# Side-chain swaps in a nanobody against a DUF2442 domain-containing protein

The target is a DUF2442 domain-containing protein from the Terrabacteria group.

Target sequence: MTISTSSDALAHPRAATVTVEASSLRVAVEDGREISVPLAWFDWLAKATDDQRRDFTLIGGGAGIWWEALDDGISVPRLFGLPEDI

Starting nanobody, numbered sequentially along the chain: QVQLVESGGGSVQAGGSLRLSCVASGDTSSINALGWFRQAPGKEREGVAALSRSSGNTYYADSVKGRFTVSLDNAKNTVYLQMNSLKPEDTALYYCAAFILGTEGPSYGTFKLYWGQGTQVTVSA

Modelled complex:
Amino acid sequence: MTISTSSDALAHPRAATVTVEASSLRVAVEDGREISVPLAWFDWLAKATDDQRRDFTLIGGGAGIWWEALDDGISVPRLFGLPEDI
Amino acid sequence: QVQLVESGGGSVQAGGSLRLSCVASGDTSSINALGWFRQAPGKEREGVAALSRSSGNTYYADSVKGRFTVSLDNAKNTVYLQMNSLKPEDTALYYCAAFILGTEGPSYGTFKLYWGQGTQVTVSA
Repeated sequence: MTISTSSDALAHPRAATVTVEASSLRVAVEDGREISVPLAWFDWLAKATDDQRRDFTLIGGGAGIWWEALDDGISVPRLFGLPEDI
Repeated sequence: QVQLVESGGGSVQAGGSLRLSCVASGDTSSINALGWFRQAPGKEREGVAALSRSSGNTYYADSVKGRFTVSLDNAKNTVYLQMNSLKPEDTALYYCAAFILGTEGPSYGTFKLYWGQGTQVTVSA
């Protein structure tokens, strides 16, 4: 059985670009995938102002999106239904 | 709650080595990953290295790859950062961090970070 390096990359998505839209969070991943999820999935983010929502940093090379002022973050693999991992 | 205590910081000449330790206590069973951040004066805190408890996967910032190694002793709830070939730009306050995932409903995919007080690393030319 042969396992390709591309299947390993798909199992460990890393955010390249994160865009906060009016009602959704859009995440482009380094492997070329993109996902958009409702802000309402994360009530702490949905309650925040537009400036607060845009004030994030990428951590773990893009494995996490961290909002320091909101004291919360989002795991990128878990957006894709994958186990959390760094 | 989780408590994190760093140690092992100090002063060293460029090219030298240091080993940082961080002991986690309290509700440590909820920790999914442990790692290290650093903050130099006037700069934002940046991720340095991290290790997943469940998979053993590691992350390193590009600026430290090949020089720093993160490791974990699960029995002691202790994460280490071995820092070799130190450079003046590595001078910073180094923080241990614990990564804890949310496991329920609307919190699915959410995580929290917990921080230690930091340990100073100073690298002179």

All structures and outcomes described here come from computation, and none reflects a measured affinity.

## K112N

K112, in the binder's CDR3, lies against target D72, forms a salt bridge with it and hydrogen-bonds to the backbone of target D71. The asparagine variant is a far poorer predicted binder than the parent sequence, the best design so far. It cannot be placed reliably on the target. A short, neutral amide probably lacks both the reach and the charge that suit this acidic patch.

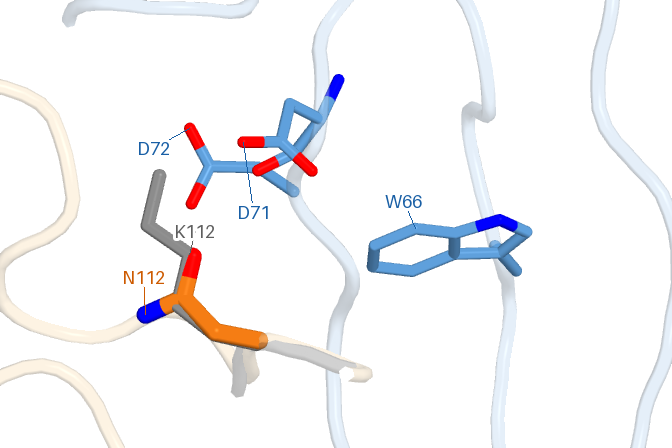
K112N laid onto the parent's pose near target W66, D71 and D72, with the old side chain gray, the new one orange and target residues blue. These views use one predicted model apiece and draw its polar contacts as dashes; the text counts only contacts that most of the models share.

## F111P

Binder F111, also in CDR3, packs against target I59, G64, W66, G73, I74 and S75, and its backbone hydrogen-bonds to that of G73. The predicted effect of proline is strongly negative, and the binding mode becomes uncertain. Proline has neither a broad aromatic face nor a backbone NH, so it may disturb both the packing and the pairing with the target's strand.

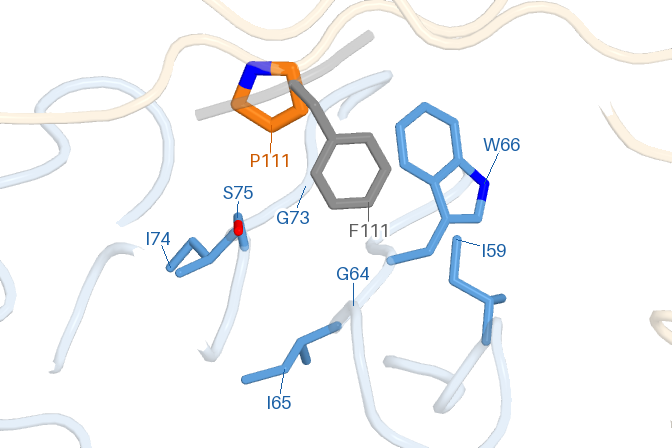
F111P laid onto the parent's pose among target I59, G64, I65, W66, G73, I74 and S75.

## Y59N

In CDR2, binder Y59 rests on target G60, G61 and I86. The swap to asparagine is expected to reduce affinity. Only the G60 contact survives. Glycines leave the backbone exposed for a flat ring to lie on, and the smaller amide seems unable to cover that surface and reach I86.

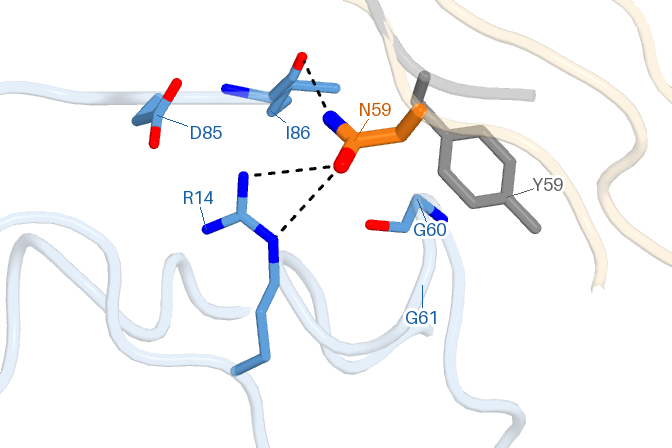
Y59N with target R14, G60, G61, D85 and I86.

## T110N

T110 in the binder's CDR3 packs against target W44. With asparagine here, the variant scores below the parent sequence. The new side chain touches target F42 instead, and its polar amide may suit these aromatic neighbours less well than threonine with its methyl group.

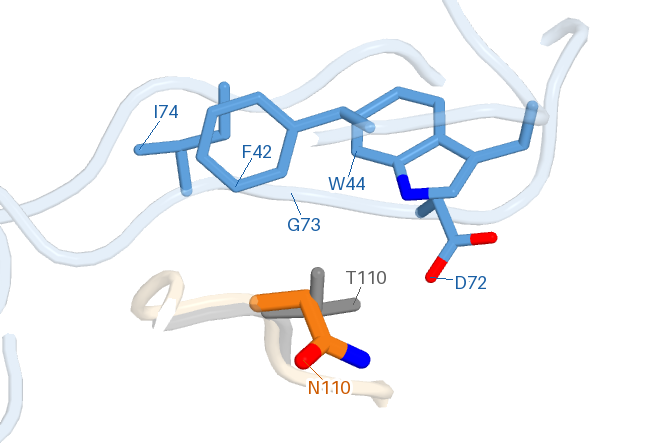
T110N with target F42, W44, D72, G73 and I74.

## K112D

Aspartate replaces the binder lysine that engages target D72 and the D71 backbone. This swap is expected to reduce affinity sharply, and no dependable pose emerges. The likely reason is that it removes the salt bridge and points a negative charge at a patch that is already negative.

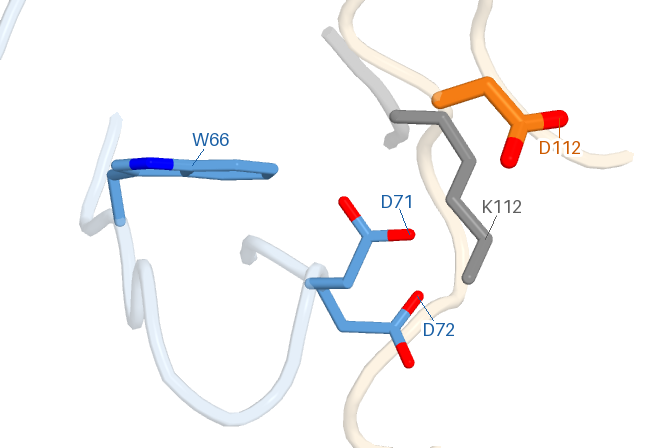
K112D laid onto the parent's pose beside target W66, D71 and D72.

## N57S

Binder N57, in CDR2, touches target D85 and hydrogen-bonds to it. The serine variant scores about level with the parent sequence and is not adopted. Serine keeps the hydrogen bond while giving up the packing, which suggests that asparagine's extra bulk contributes little.

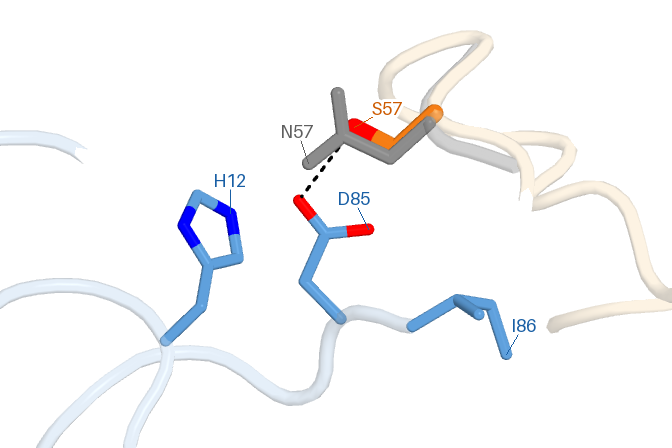
N57S with target H12, D85 and I86.

## F111I

Isoleucine takes the place of the binder ring that sits among target I59, W66 and the G73–S75 strand. The result is a much poorer predicted binder, with no trustworthy pose. Greasiness alone is apparently insufficient, since a compact, branched side chain cannot spread over this surface as a phenyl ring does.

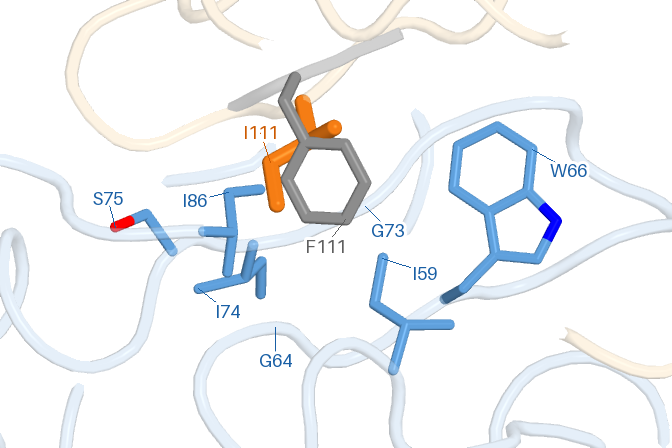
F111I with target I59, G64, W66, G73, I74, S75 and I86.

## F111H

Histidine offers a different ring for the same site, where binder F111 contacts target I59, W66 and their neighbours. The variant scores far below the parent sequence and again lacks a reliable pose. Imidazole is flat but smaller and more polar. Taken with proline and isoleucine, this suggests that the site needs size, flatness and hydrophobicity together.

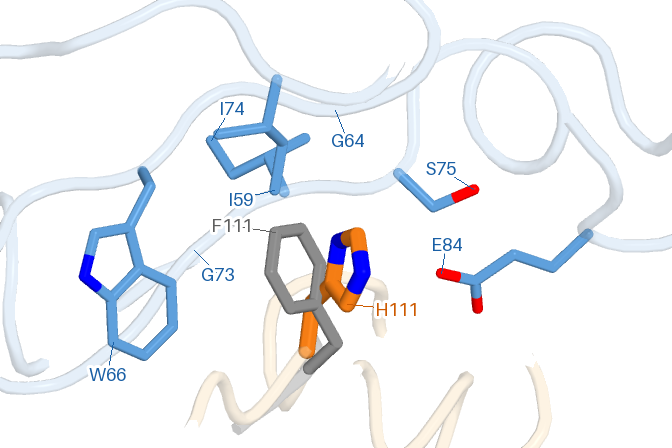
F111H with target I59, G64, W66, G73, I74, S75 and E84.

## N57R

Binder N57, still packed against and hydrogen-bonded to target D85, now becomes arginine. The predicted effect is strongly positive, and this variant becomes the parent sequence.

R57 leaves D85, forms a salt bridge with target D8, and both packs against and hydrogen-bonds to target H12. Its length and charge probably open up partners beyond the reach of asparagine or serine, despite the like charge of target R14 nearby. Elsewhere, binder N32 gains contact with target D85 and binder S52 with target I86. Binder L101 loses target E84, and binder G102 loses its backbone hydrogen bond to target R78.

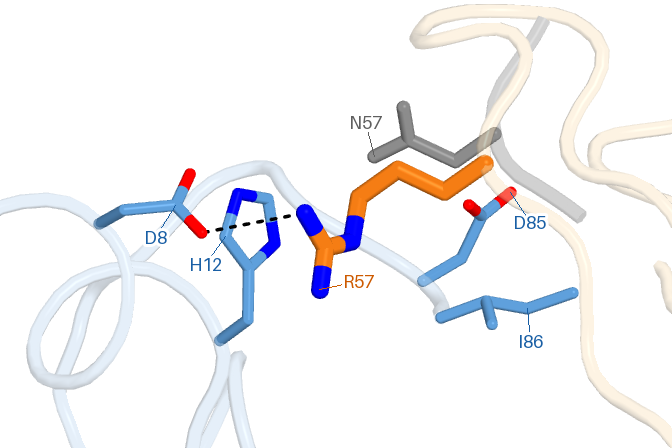
N57R with target D8, H12, D85 and I86.

## S54N

S54 in the binder's CDR2 only grazes target D85. Asparagine is expected to leave affinity essentially unchanged, and the parent sequence stays. N54 makes no lasting contact with the target, so this position seems to be peripheral.

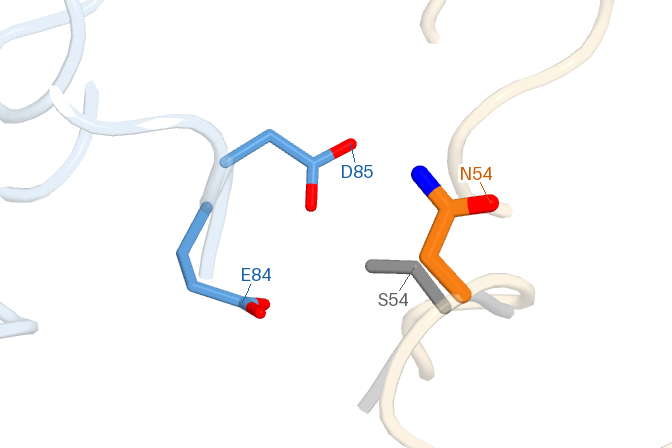
S54N near target E84 and D85.

## K112Q

In the R57 parent, binder K112 still has its salt bridge to target D72 and its hydrogen bond to the D71 backbone. Glutamine gives a poorer predicted binder. Q112 hydrogen-bonds to both partners, and binder G102 regains its bond to target R78, but the salt bridge and the packing on D72 are gone, pointing to the value of positive charge. The penalty is milder than with asparagine or aspartate, though that could reflect the changed parent as well as glutamine's greater length.

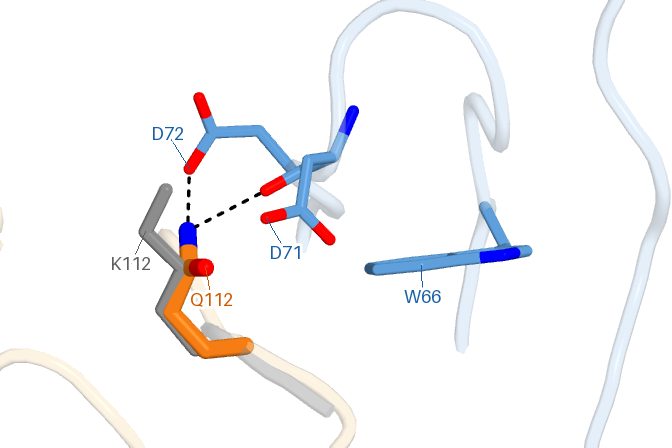
K112Q with target W66, D71 and D72.

## F99M

Binder F99, near the beginning of CDR3, packs against target I59. The methionine variant scores above the parent sequence and replaces it. M99 leaves I59 and merely brushes target D85, while binder T110 gains packing on target F42 and loses a hydrogen bond to target W44. These contacts do not readily explain the gain. Removing a rigid ring may let the loop settle more comfortably.

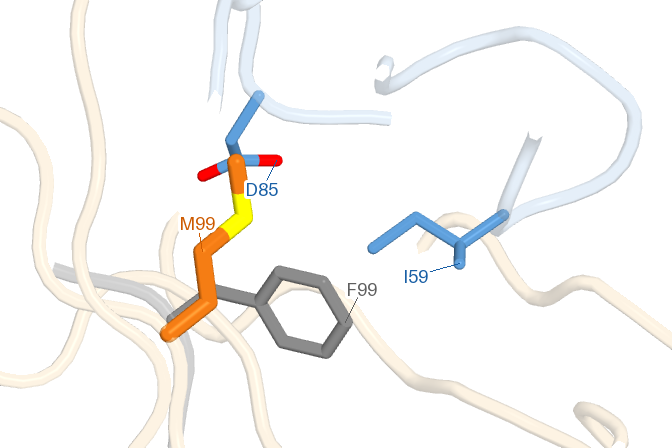
F99M with target I59 and D85.

## T110P

Binder T110 now packs against both F42 and W44 of the target. The predicted effect of proline is negative. P110 keeps only F42, binder Y108 shifts from target R78 to W41, and binder L101 loses target D85. As with asparagine, the W44 contact disappears, and proline's constrained backbone may also reshape the loop.

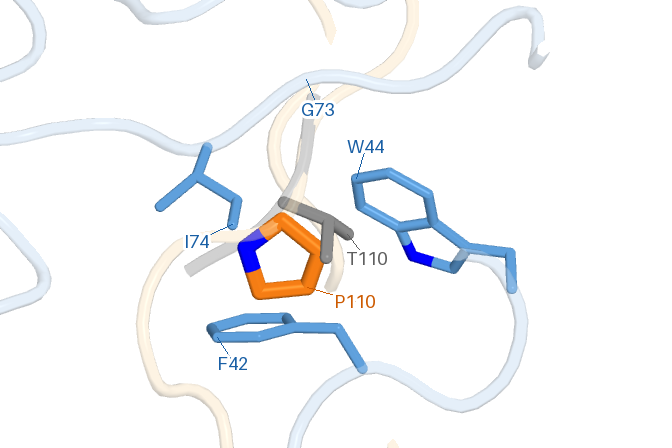
T110P with target F42, W44, G73 and I74.

## G109Y

G109 in the binder's CDR3 has no side chain and engages target S75 through a backbone-to-backbone hydrogen bond. Tyrosine is expected to enhance affinity, and the swap is carried forward with R57 and M99.

Y109 preserves the backbone bond and adds packing against target W41, F42, R78 and L79. It probably helps by covering a largely hydrophobic surface that glycine leaves vacant. Binder S55 gains a hydrogen bond to target D85, and binder M99 and L101 pick up target E84. Binder N32 and L101 lose target D85, and binder T110 loses target W44, so that last contact is evidently dispensable in this setting.

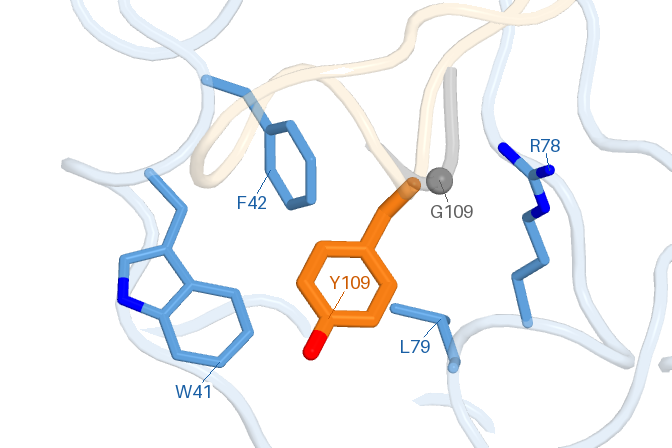
G109Y with target W41, F42, R78 and L79.

## M99L

In the Y109 parent, binder M99 lies against target E84. The predicted effect of leucine is neutral, so methionine stays. L99 only skims E84, which suggests that this packing matters little.

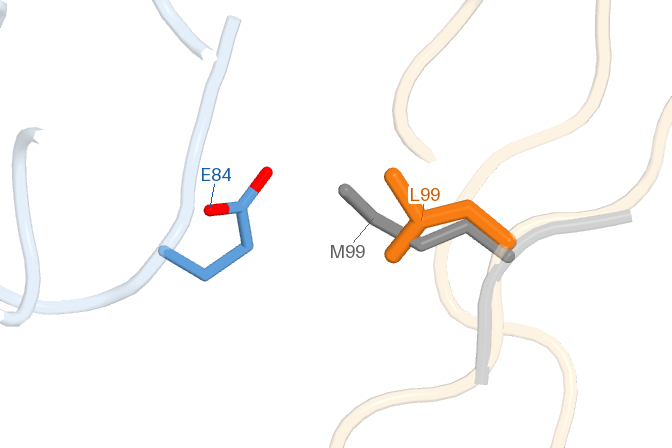
M99L beside target E84.

## P106A

P106 in the binder's CDR3 rests against target W41. The alanine variant is a comparable predicted binder and is not adopted. A106 still touches W41, so a methyl group seems sufficient, with no clear need for proline's rigidity.

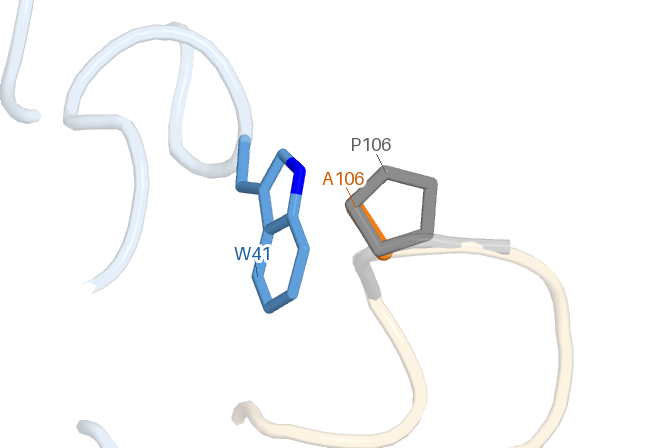
P106A beside target W41.

## M99S

Serine replaces binder M99, the residue packed against target E84, with something small and polar. The variant scores about the same as the parent sequence, which is retained. S99 has no persistent target contact. Since methionine, leucine and serine fare alike, the earlier gain probably owes more to removing phenylalanine than to adding methionine.

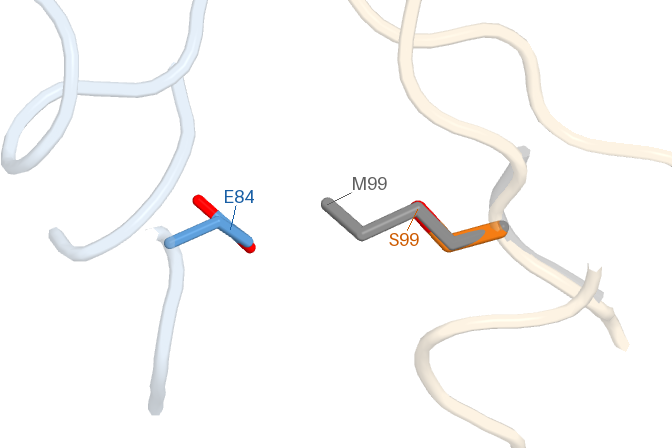
M99S near target E84.

## T103S

Binder T103, in CDR3, makes no consistent contact with the target. Serine is expected to have no appreciable effect on affinity, and the parent sequence stands. S103 also stays clear of the target, so the missing methyl group presumably has little bearing on the interface.

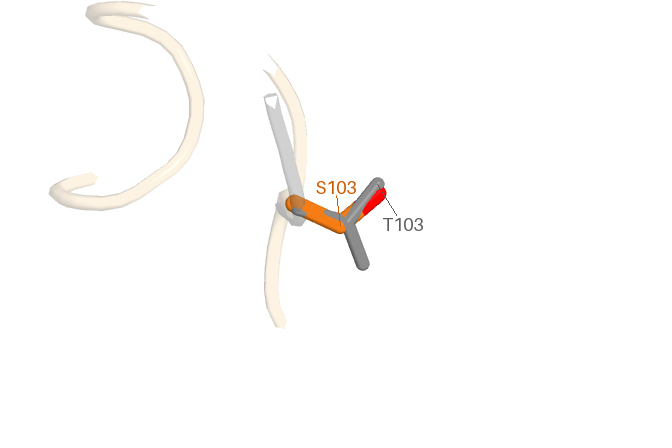
T103S, with no target residue close enough to be drawn.

## The resulting design

The best design overall is N57R+F99M+G109Y. It is a far better predicted binder than the starting nanobody, and its interface is modelled with confidence.

Final sequence: QVQLVESGGGSVQAGGSLRLSCVASGDTSSINALGWFRQAPGKEREGVAALSRSSGRTYYADSVKGRFTVSLDNAKNTVYLQMNSLKPEDTALYYCAAMILGTEGPSYYTFKLYWGQGTQVTVSA

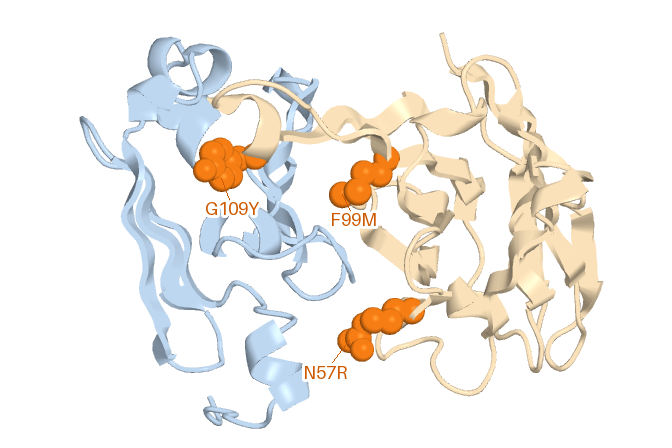
The whole final complex, with the target pale blue, the binder pale orange and the side chains that differ from the start as orange spheres.

## What this target wants from a binder

The predictions favor a CDR3 that pairs its backbone with target G73 and S75 and presents large rings on that segment. Binder position 111 calls for phenylalanine against target I59 and W66, and position 109 benefits from tyrosine against target W41, F42, R78 and L79. Between them, threonine is preferred at 110.

Long, positive side chains are favored at two acidic sites: lysine at binder position 112 for target D72, and arginine at 57 for target D8 and nearby H12. Tyrosine at binder position 59 suits the surface formed by target G60, G61 and I86. The final model also has framework F37 on target I59, framework R45 paired with target E68, and binder L113 on target W66, although no variant tests them.

The predictions argue against smaller or more polar residues at binder position 111, a neutral or negative residue at 112, asparagine or proline at 110, asparagine at 59 and phenylalanine at 99. Position 99 otherwise accepts methionine, leucine or serine, and the modest swaps tried at 54, 103 and 106 make little predicted difference.